Mutations in a minibinder directed at RuvC

The target is the crossover junction endodeoxyribonuclease RuvC from Acidobacteriota.

Target sequence: MARVLGLDPGTRVTGWGLLDGDTRTVTAVEFGRLLPSRNLSRPAALASLTEHLGELLGRLTPDVVVIETPFTGRFPQAALALAETRGALLVALGRWGGEIVEIEPARVKAAVVGHGRAEKQQVAYVVRHALGLRAEPPPDAADALALALCHLRSVLP

Starting binder sequence: SIEELDDKIIDLGEKYGIVFGIAPYNQSPDSSKKDGMTADISFSKGFSKKEKKEKAKEFEKEVKKLMKEDPELKDYSFSVNINN

The two are predicted to dock like this:
């Protein structure tokens, strides 16, 4: 059994999803979002993300965290904000000290949906059915679960 | 939808001095538990422990009201944990 935490950075909202799996069975243990207040300054929001991800890691105790590589082709301001968020998460991951795997966005979508240009709604639908979820997860959590699922499928025989 | 609720939760939290939340989850592998969401919330400075508990209860009540108005979420449980 492997405990795999997927982590999907957004400019403010970060999705996360924990899978537990082996060669026969994959289950969604827990998933959700990190939701910083719009009233926080940007530095305070980033500091809060670092702190609260550290607390989440301590509770969830994953064997590995999977995060998307940076994706180019976005507007410059959005790309910078995403990189800042990702940086704050990487600080928490560095302090945590466990195994980190990075996966490219197109590879995740291809592994889960069958092509690299899937829309978020298609990802949530496929993740729901692949994991037997009773309802569709929110898009950011679905993307995080998809990251974890992609990794589990690539390392399990 | 849960995504629409996120925006509303963020806006509502600001009213109560909430500056960060970790939430929600949908299903547990423990089949004895009902589907639901938990918000782990933090408060800005200047609130006593008593004030945080009171505001958290009010926040929880308002979020539950929003969830009951949503056909997809009306049967979900909701709970709040104070992180600071």
């Amino acid at each position: 059994m492997a405990r795999v935490l997927g982590l999907d950075p957004g400019t403010r909202v970060t999705g996360w999803g924990l899978l537990d799996g082996d060669t026969r069975t994959v289950t969604a243990v827990e998933f959700g979002r990190l939701l910083p207040s719009r009233n926080l300054s940007r530095p305070a929001a980033l500091a809060s993300l670092t702190e609260h991800l550290g607390e989440l890691l301590g509770r969830l105790t994953p064997d590995v965290v999977v995060i998307e590589t940076p994706f180019t082709g976005r507007f410059p301001q959005a790309a910078l904000a995403l990189a800042e968020t990702r940086g704050a998460l990487l600080v928490a991951l560095g302090r945590w000290g466990g195994e980190i795997v990075e996966i490219e966005p197109a590879r995740v979508k291809a592994a889960v949906v069958g092509h690299g240009r899937a829309e978020k709604q298609q990802v949530a639908y496929v993740v729901r059915h692949a994991l037997g979820l009773r309802a569709e997860p929110p898009p950011d959590a679905a993307d995080a679960l998809a990251l974890a699922l992609c990794h589990l499928r690539s390392v399990l025989p | 939808s849960i995504e629409e609720l996120d925006d509303k939760i963020i806006d509502l939290g600001e009213k109560y001095g909430i500056v960060f939340g970790i939430a929600p989850y949908n299903q547990s592998p423990d089949s004895s538990k009902k589907d639901g969401m938990t918000a782990d919330i933090s408060f800005s400075k200047g609130f006593s422990k008593k004030e945080k508990k009171e505001k958290a209860k009010e926040f929880e009540k308002e979020v539950k009201k929003l969830m009951k108005e949503d056909p997809e979420l009306k049967d979900y449980s909701f709970s709040v944990n104070i992180n600071n």

All structures and mutational effects described here come from computation, and none has been measured in an experiment.

1. The first variant carries N26T, and its predicted affinity is about that of the starting design. Asn26, in the binder's first strand, has no consistent partner, and threonine only grazes the target's Val29 and Glu30. Small gains and losses elsewhere appear to cancel, and the mutation is not kept.

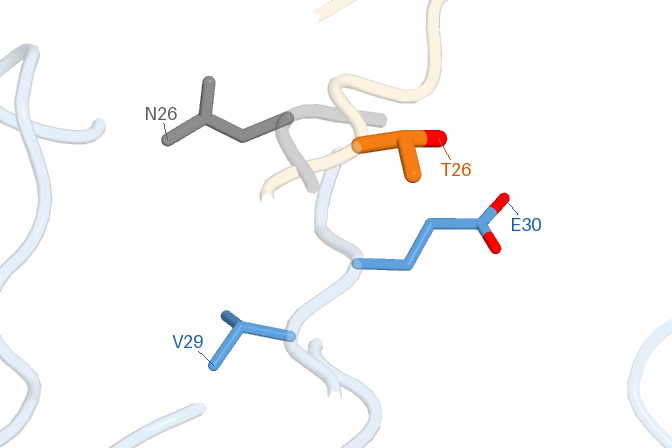
N26T beside target Val29 and Glu30, with the old binder laid onto the new pose, the old side chain in gray, the new one in orange and target residues in blue. Dashes in these pictures mark polar contacts in a single prediction; the description keeps to bonds found in a majority of the models.

2. V19M leaves predicted affinity essentially unchanged. Valine and methionine at this first-strand position both form a backbone hydrogen bond with target Ser37 and rest against target Leu40. The longer side chain finds no additional partner, and Val19 stays.

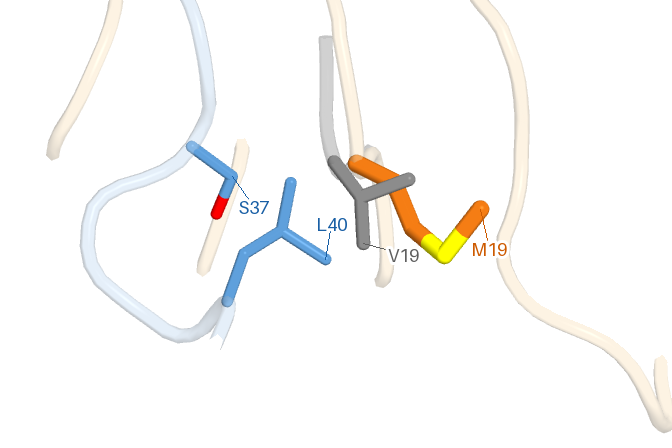
V19M with target Ser37 and Leu40.

3. For D11E, in the binder's first helix, the predicted effect is neutral. Asp11 forms a salt bridge with target Arg38, whereas glutamate makes only marginal contact with it. Conserving a charge therefore need not conserve an ion pair, although the loss has no evident net cost here. The starting design remains the best so far.

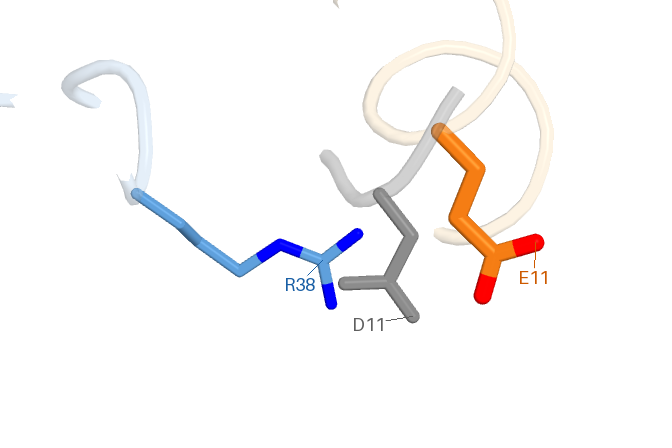
D11E with target Arg38.

4. The variant A23E/Y25E/P29L is expected to be a far weaker binder and is set aside. In the starting design, binder Ala23 and Tyr25 pair with the backbone of target Arg33 and Phe31, respectively, and the tyrosine also lies against Phe31. Binder Pro29, in a loop, has no consistent contact. The variant cannot be placed reliably on the target, so its contacts are unknown. Losing the aromatic ring while adding two charges to the pairing strand is a plausible cause, but no single mutation can be blamed.

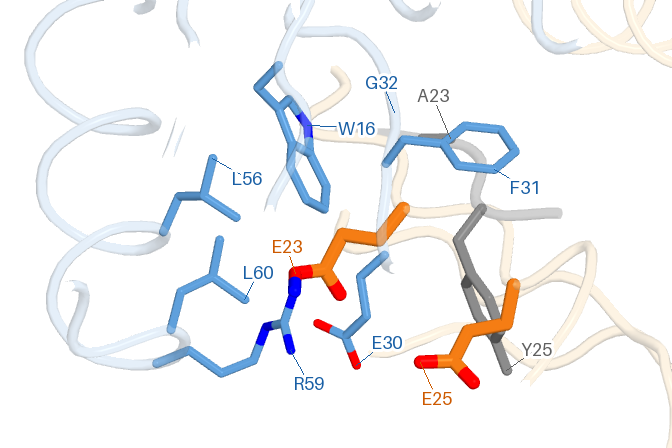
A23E/Y25E with target Trp16, Glu30, Phe31, Gly32, Leu56, Arg59 and Leu60.

5. With A23D, predicted affinity stays about level. Aspartate preserves alanine's backbone hydrogen bond to target Arg33, adds a salt bridge to that residue and touches target Leu35. Meanwhile the binder's first helix loses packing against target Arg38 and Asn39. These losses, or the cost of stripping water from the charges, may offset the new ion pair. The mutation is not adopted.

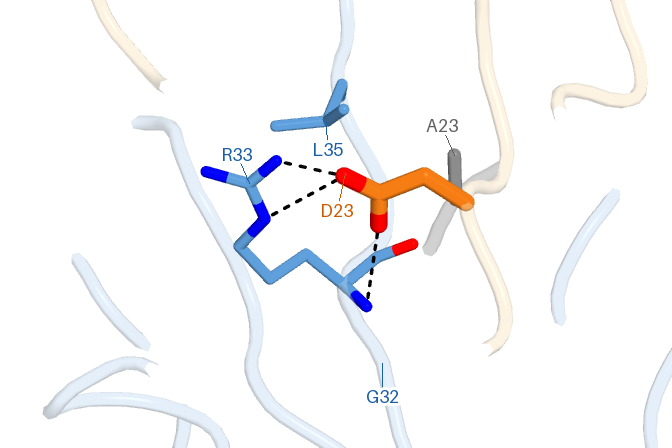
A23D with target Gly32, Arg33 and Leu35.

6. V63A has a positive predicted effect. Neither valine nor alanine at this site in the binder's second helix makes a lasting contact with the target. A hydrogen bond appears elsewhere, between binder Glu14 and target Ser37, which could reflect a subtle adjustment of the fold, but the contacts do not establish a cause. This variant becomes the best design so far.

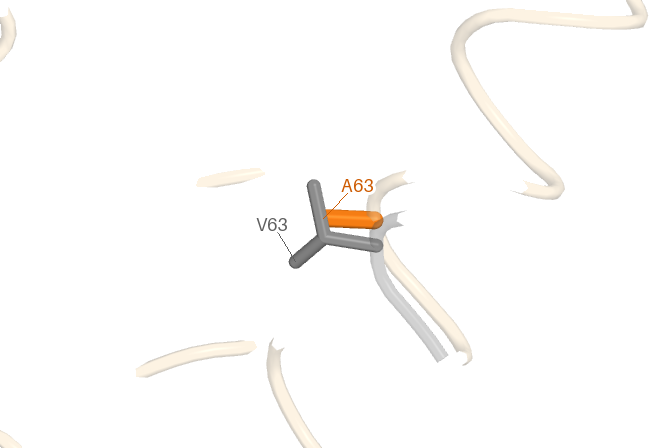
V63A, with no target residue near enough to be drawn.

7. When G21I is added, predicted affinity is higher. Binder Gly21 offers only a backbone hydrogen bond to target Leu35. Isoleucine retains that bond and also lays its side chain against the leucine. The gain may come from this nonpolar contact, from the greater preference of a β-branched residue for a strand, or from both. G21I is carried forward with V63A.

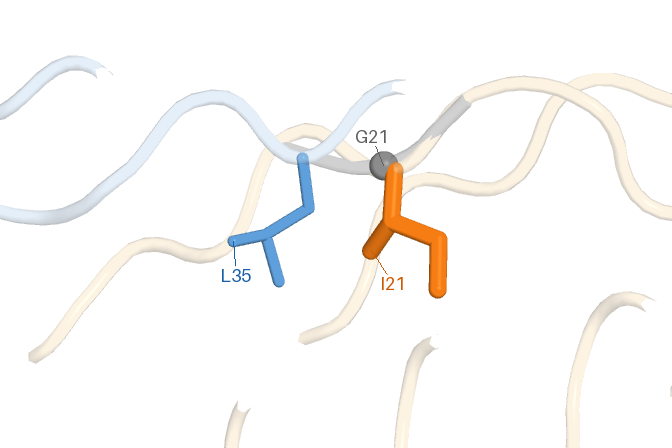
G21I with target Leu35.

8. F20V is expected to give a weaker binder than the best design so far. Binder Phe20 reaches across target Leu34, Pro36, Ser48, Leu49 and His52, between a strand and a helix. Valine touches only His52. Nonpolar character alone seems insufficient where a large side chain is needed to span the site, and Phe20 is retained.

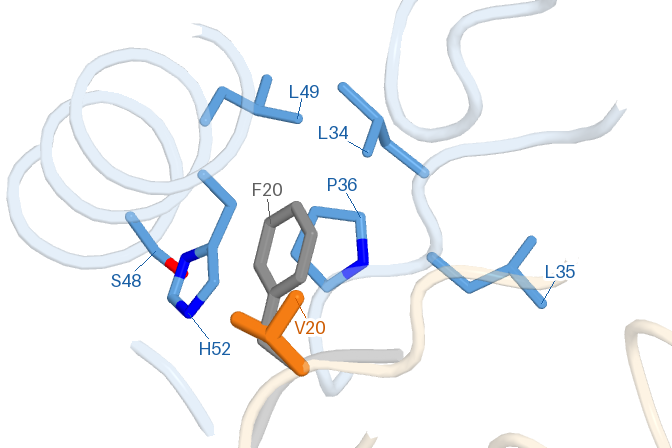
F20V with target Leu34, Leu35, Pro36, Ser48, Leu49 and His52.

9. For A23P/P24Q/D40F, predicted affinity is much higher. Proline at binder position 23 has no amide hydrogen and gives up the backbone bond to target Arg33, resting on target Leu35 instead. At position 24, where proline lay against target Trp16 and Glu30, glutamine keeps the tryptophan contact and hydrogen-bonds to target Glu30 and Arg59. In the binder's second strand, Phe40 lies against that same arginine, which Asp40 scarcely reached. Fuller engagement of this partly polar patch may explain the gain, though the share of each mutation is unresolved. All three join the best design so far.

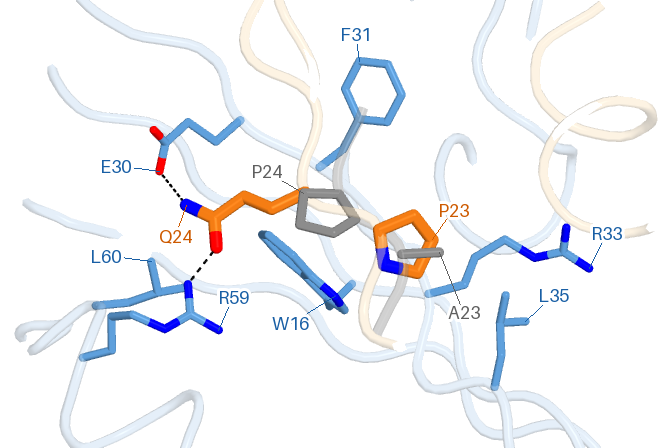
A23P/P24Q with target Trp16, Glu30, Phe31, Arg33, Leu35, Arg59 and Leu60.

10. E14D/F20N/F40D has a strongly negative predicted effect and is not kept. The shorter binder Asp14 loses the hydrogen bonds that glutamate made to target Ser37 and the Arg38 backbone. Binder Asn20 hydrogen-bonds to target His52 but abandons the rest of the phenylalanine's site, and binder Asp40 loses contact with target Arg59. The backbone bond from binder Val19 to target Ser37 also disappears. F20V suggests that losing the ring contributes, but the other mutations may matter too.

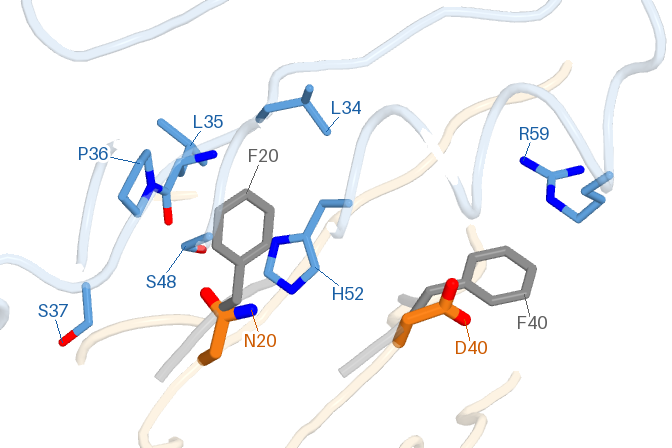
F20N/F40D with target Leu34, Leu35, Pro36, Ser37, Ser48, His52 and Arg59.

11. The V19L variant is expected to bind about as well as the best design so far. Leucine keeps the backbone bond to target Ser37 but loses valine's contact with target Leu40. Together with V19M, this suggests that the main chain matters more here than the choice among these nonpolar side chains. Val19 again stays.

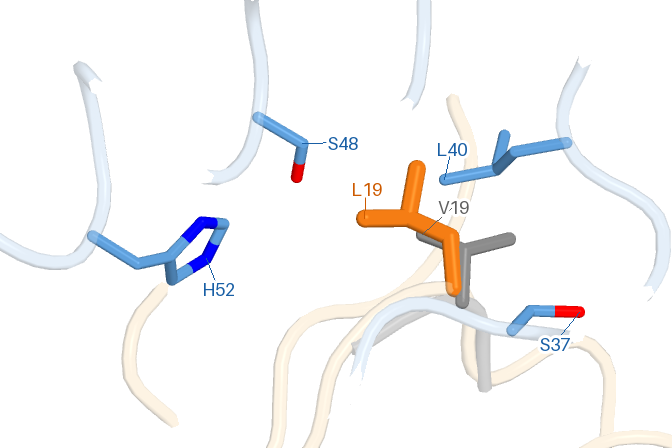
V19L with target Ser37, Leu40, Ser48 and His52.

12. P29L on its own makes no appreciable difference to predicted affinity and is not adopted. In the current design, binder Pro29 touches target Thr27, and leucine extends that contact to Ala28, while nearby binder Gln27 exchanges some partners. This tolerance points toward the glutamates as the trouble in variant 4, although the surrounding sequence has since changed.

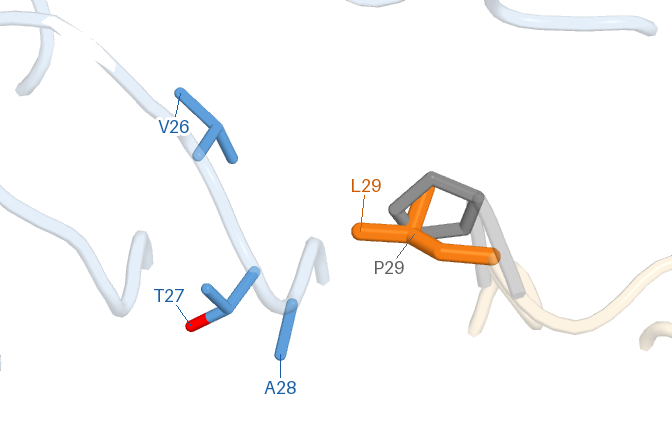
P29L with target Val26, Thr27 and Ala28.

13. With I2K/I22D/S42Q, predicted affinity is much lower. Binder Ile2 contacts target Phe31, Ala135 and Pro138, of which lysine keeps only Pro138. Binder Ile22 sits among target Trp16, Leu34 and His52. Aspartate loses the histidine but gains a hydrogen bond to Trp16 and a salt bridge with target Arg59. Binder Gln42 keeps serine's hydrogen bond to His52 and adds one to target Glu51. The new polar bonds probably fail to repay the lost nonpolar packing and the placement of a charge in a hydrophobic site, though the mutations are not tested separately. None is kept.

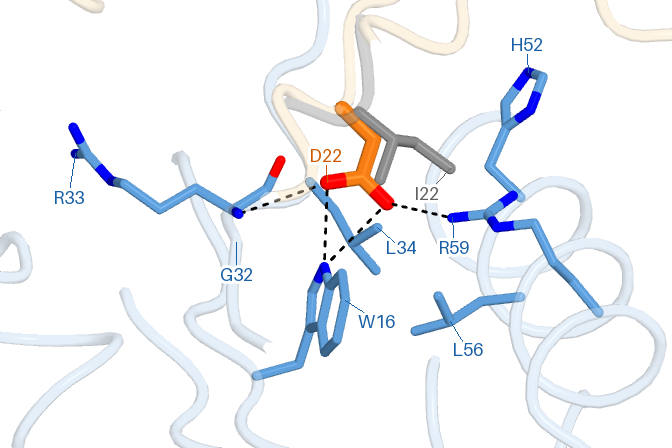
I22D with target Trp16, Gly32, Arg33, Leu34, His52, Leu56 and Arg59.

14. Q24S has a negligible predicted effect. Serine preserves the contact with target Trp16 and the hydrogen bond to target Glu30, but lacks glutamine's bond to target Arg59. That bond therefore seems dispensable. The binder keeps Gln24.

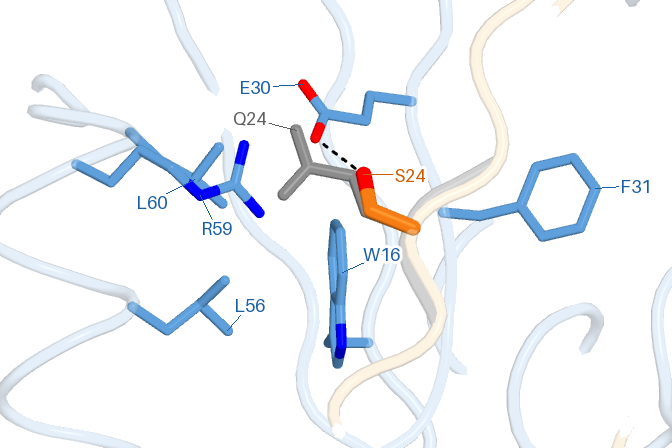
Q24S with target Trp16, Glu30, Phe31, Leu56, Arg59 and Leu60.

15. After F40Q, predicted affinity is much the same, and the mutation is not taken up. Glutamine lies against target Arg59 as phenylalanine does. An aromatic ring is thus apparently unnecessary at binder position 40, where an uncharged side chain long enough to reach the arginine may suffice.

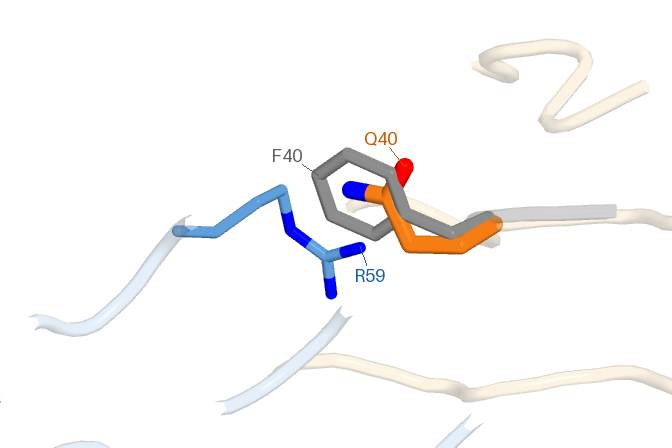
F40Q with target Arg59.

The best design overall is variant 9, which carries G21I/A23P/P24Q/D40F/V63A. Its interface is modelled with confidence, and it is expected to be a far stronger binder than the starting design.

Final binder sequence: SIEELDDKIIDLGEKYGIVFIIPQYNQSPDSSKKDGMTAFISFSKGFSKKEKKEKAKEFEKEAKKLMKEDPELKDYSFSVNINN

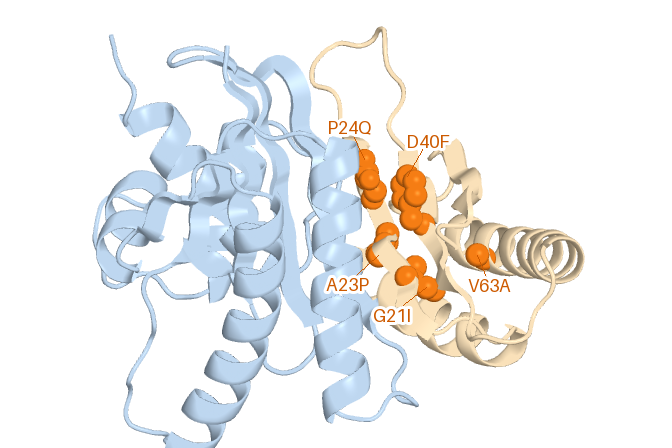
The final complex, with the target in pale blue, the binder in pale orange and the side chains that differ from the start as orange spheres.

The predictions favor a binder whose first strand runs along the target from Val29 to Ser37, held by backbone hydrogen bonds from binder positions 19, 21, 25 and 27. On this frame they favor a large aromatic residue at 20, spanning the site between target Leu34 and His52. Isoleucine is preferred to glycine at 21, perhaps for its strand preference, since its packing against target Leu35 does not persist in the final model. Evidence from combined mutations also supports nonpolar residues at binder positions 2 and 22, tyrosine at 25 against target Phe31, and glutamate at 14 to reach the target loop at Ser37 and Arg38.

Proline at binder position 23 is favored as part of a set, with a hydrogen-bonding residue at 24 for target Glu30 (glutamine or serine) and a residue at 40 that lies against target Arg59 (phenylalanine or glutamine). Alanine is preferred to valine at binder position 63, away from the interface, while 19 and 29 accept the nonpolar alternatives tried. The predictions argue against shrinking binder Phe20 and against trading the nonpolar contacts at 2, 22 and 25 for charges, even where new hydrogen bonds or salt bridges form.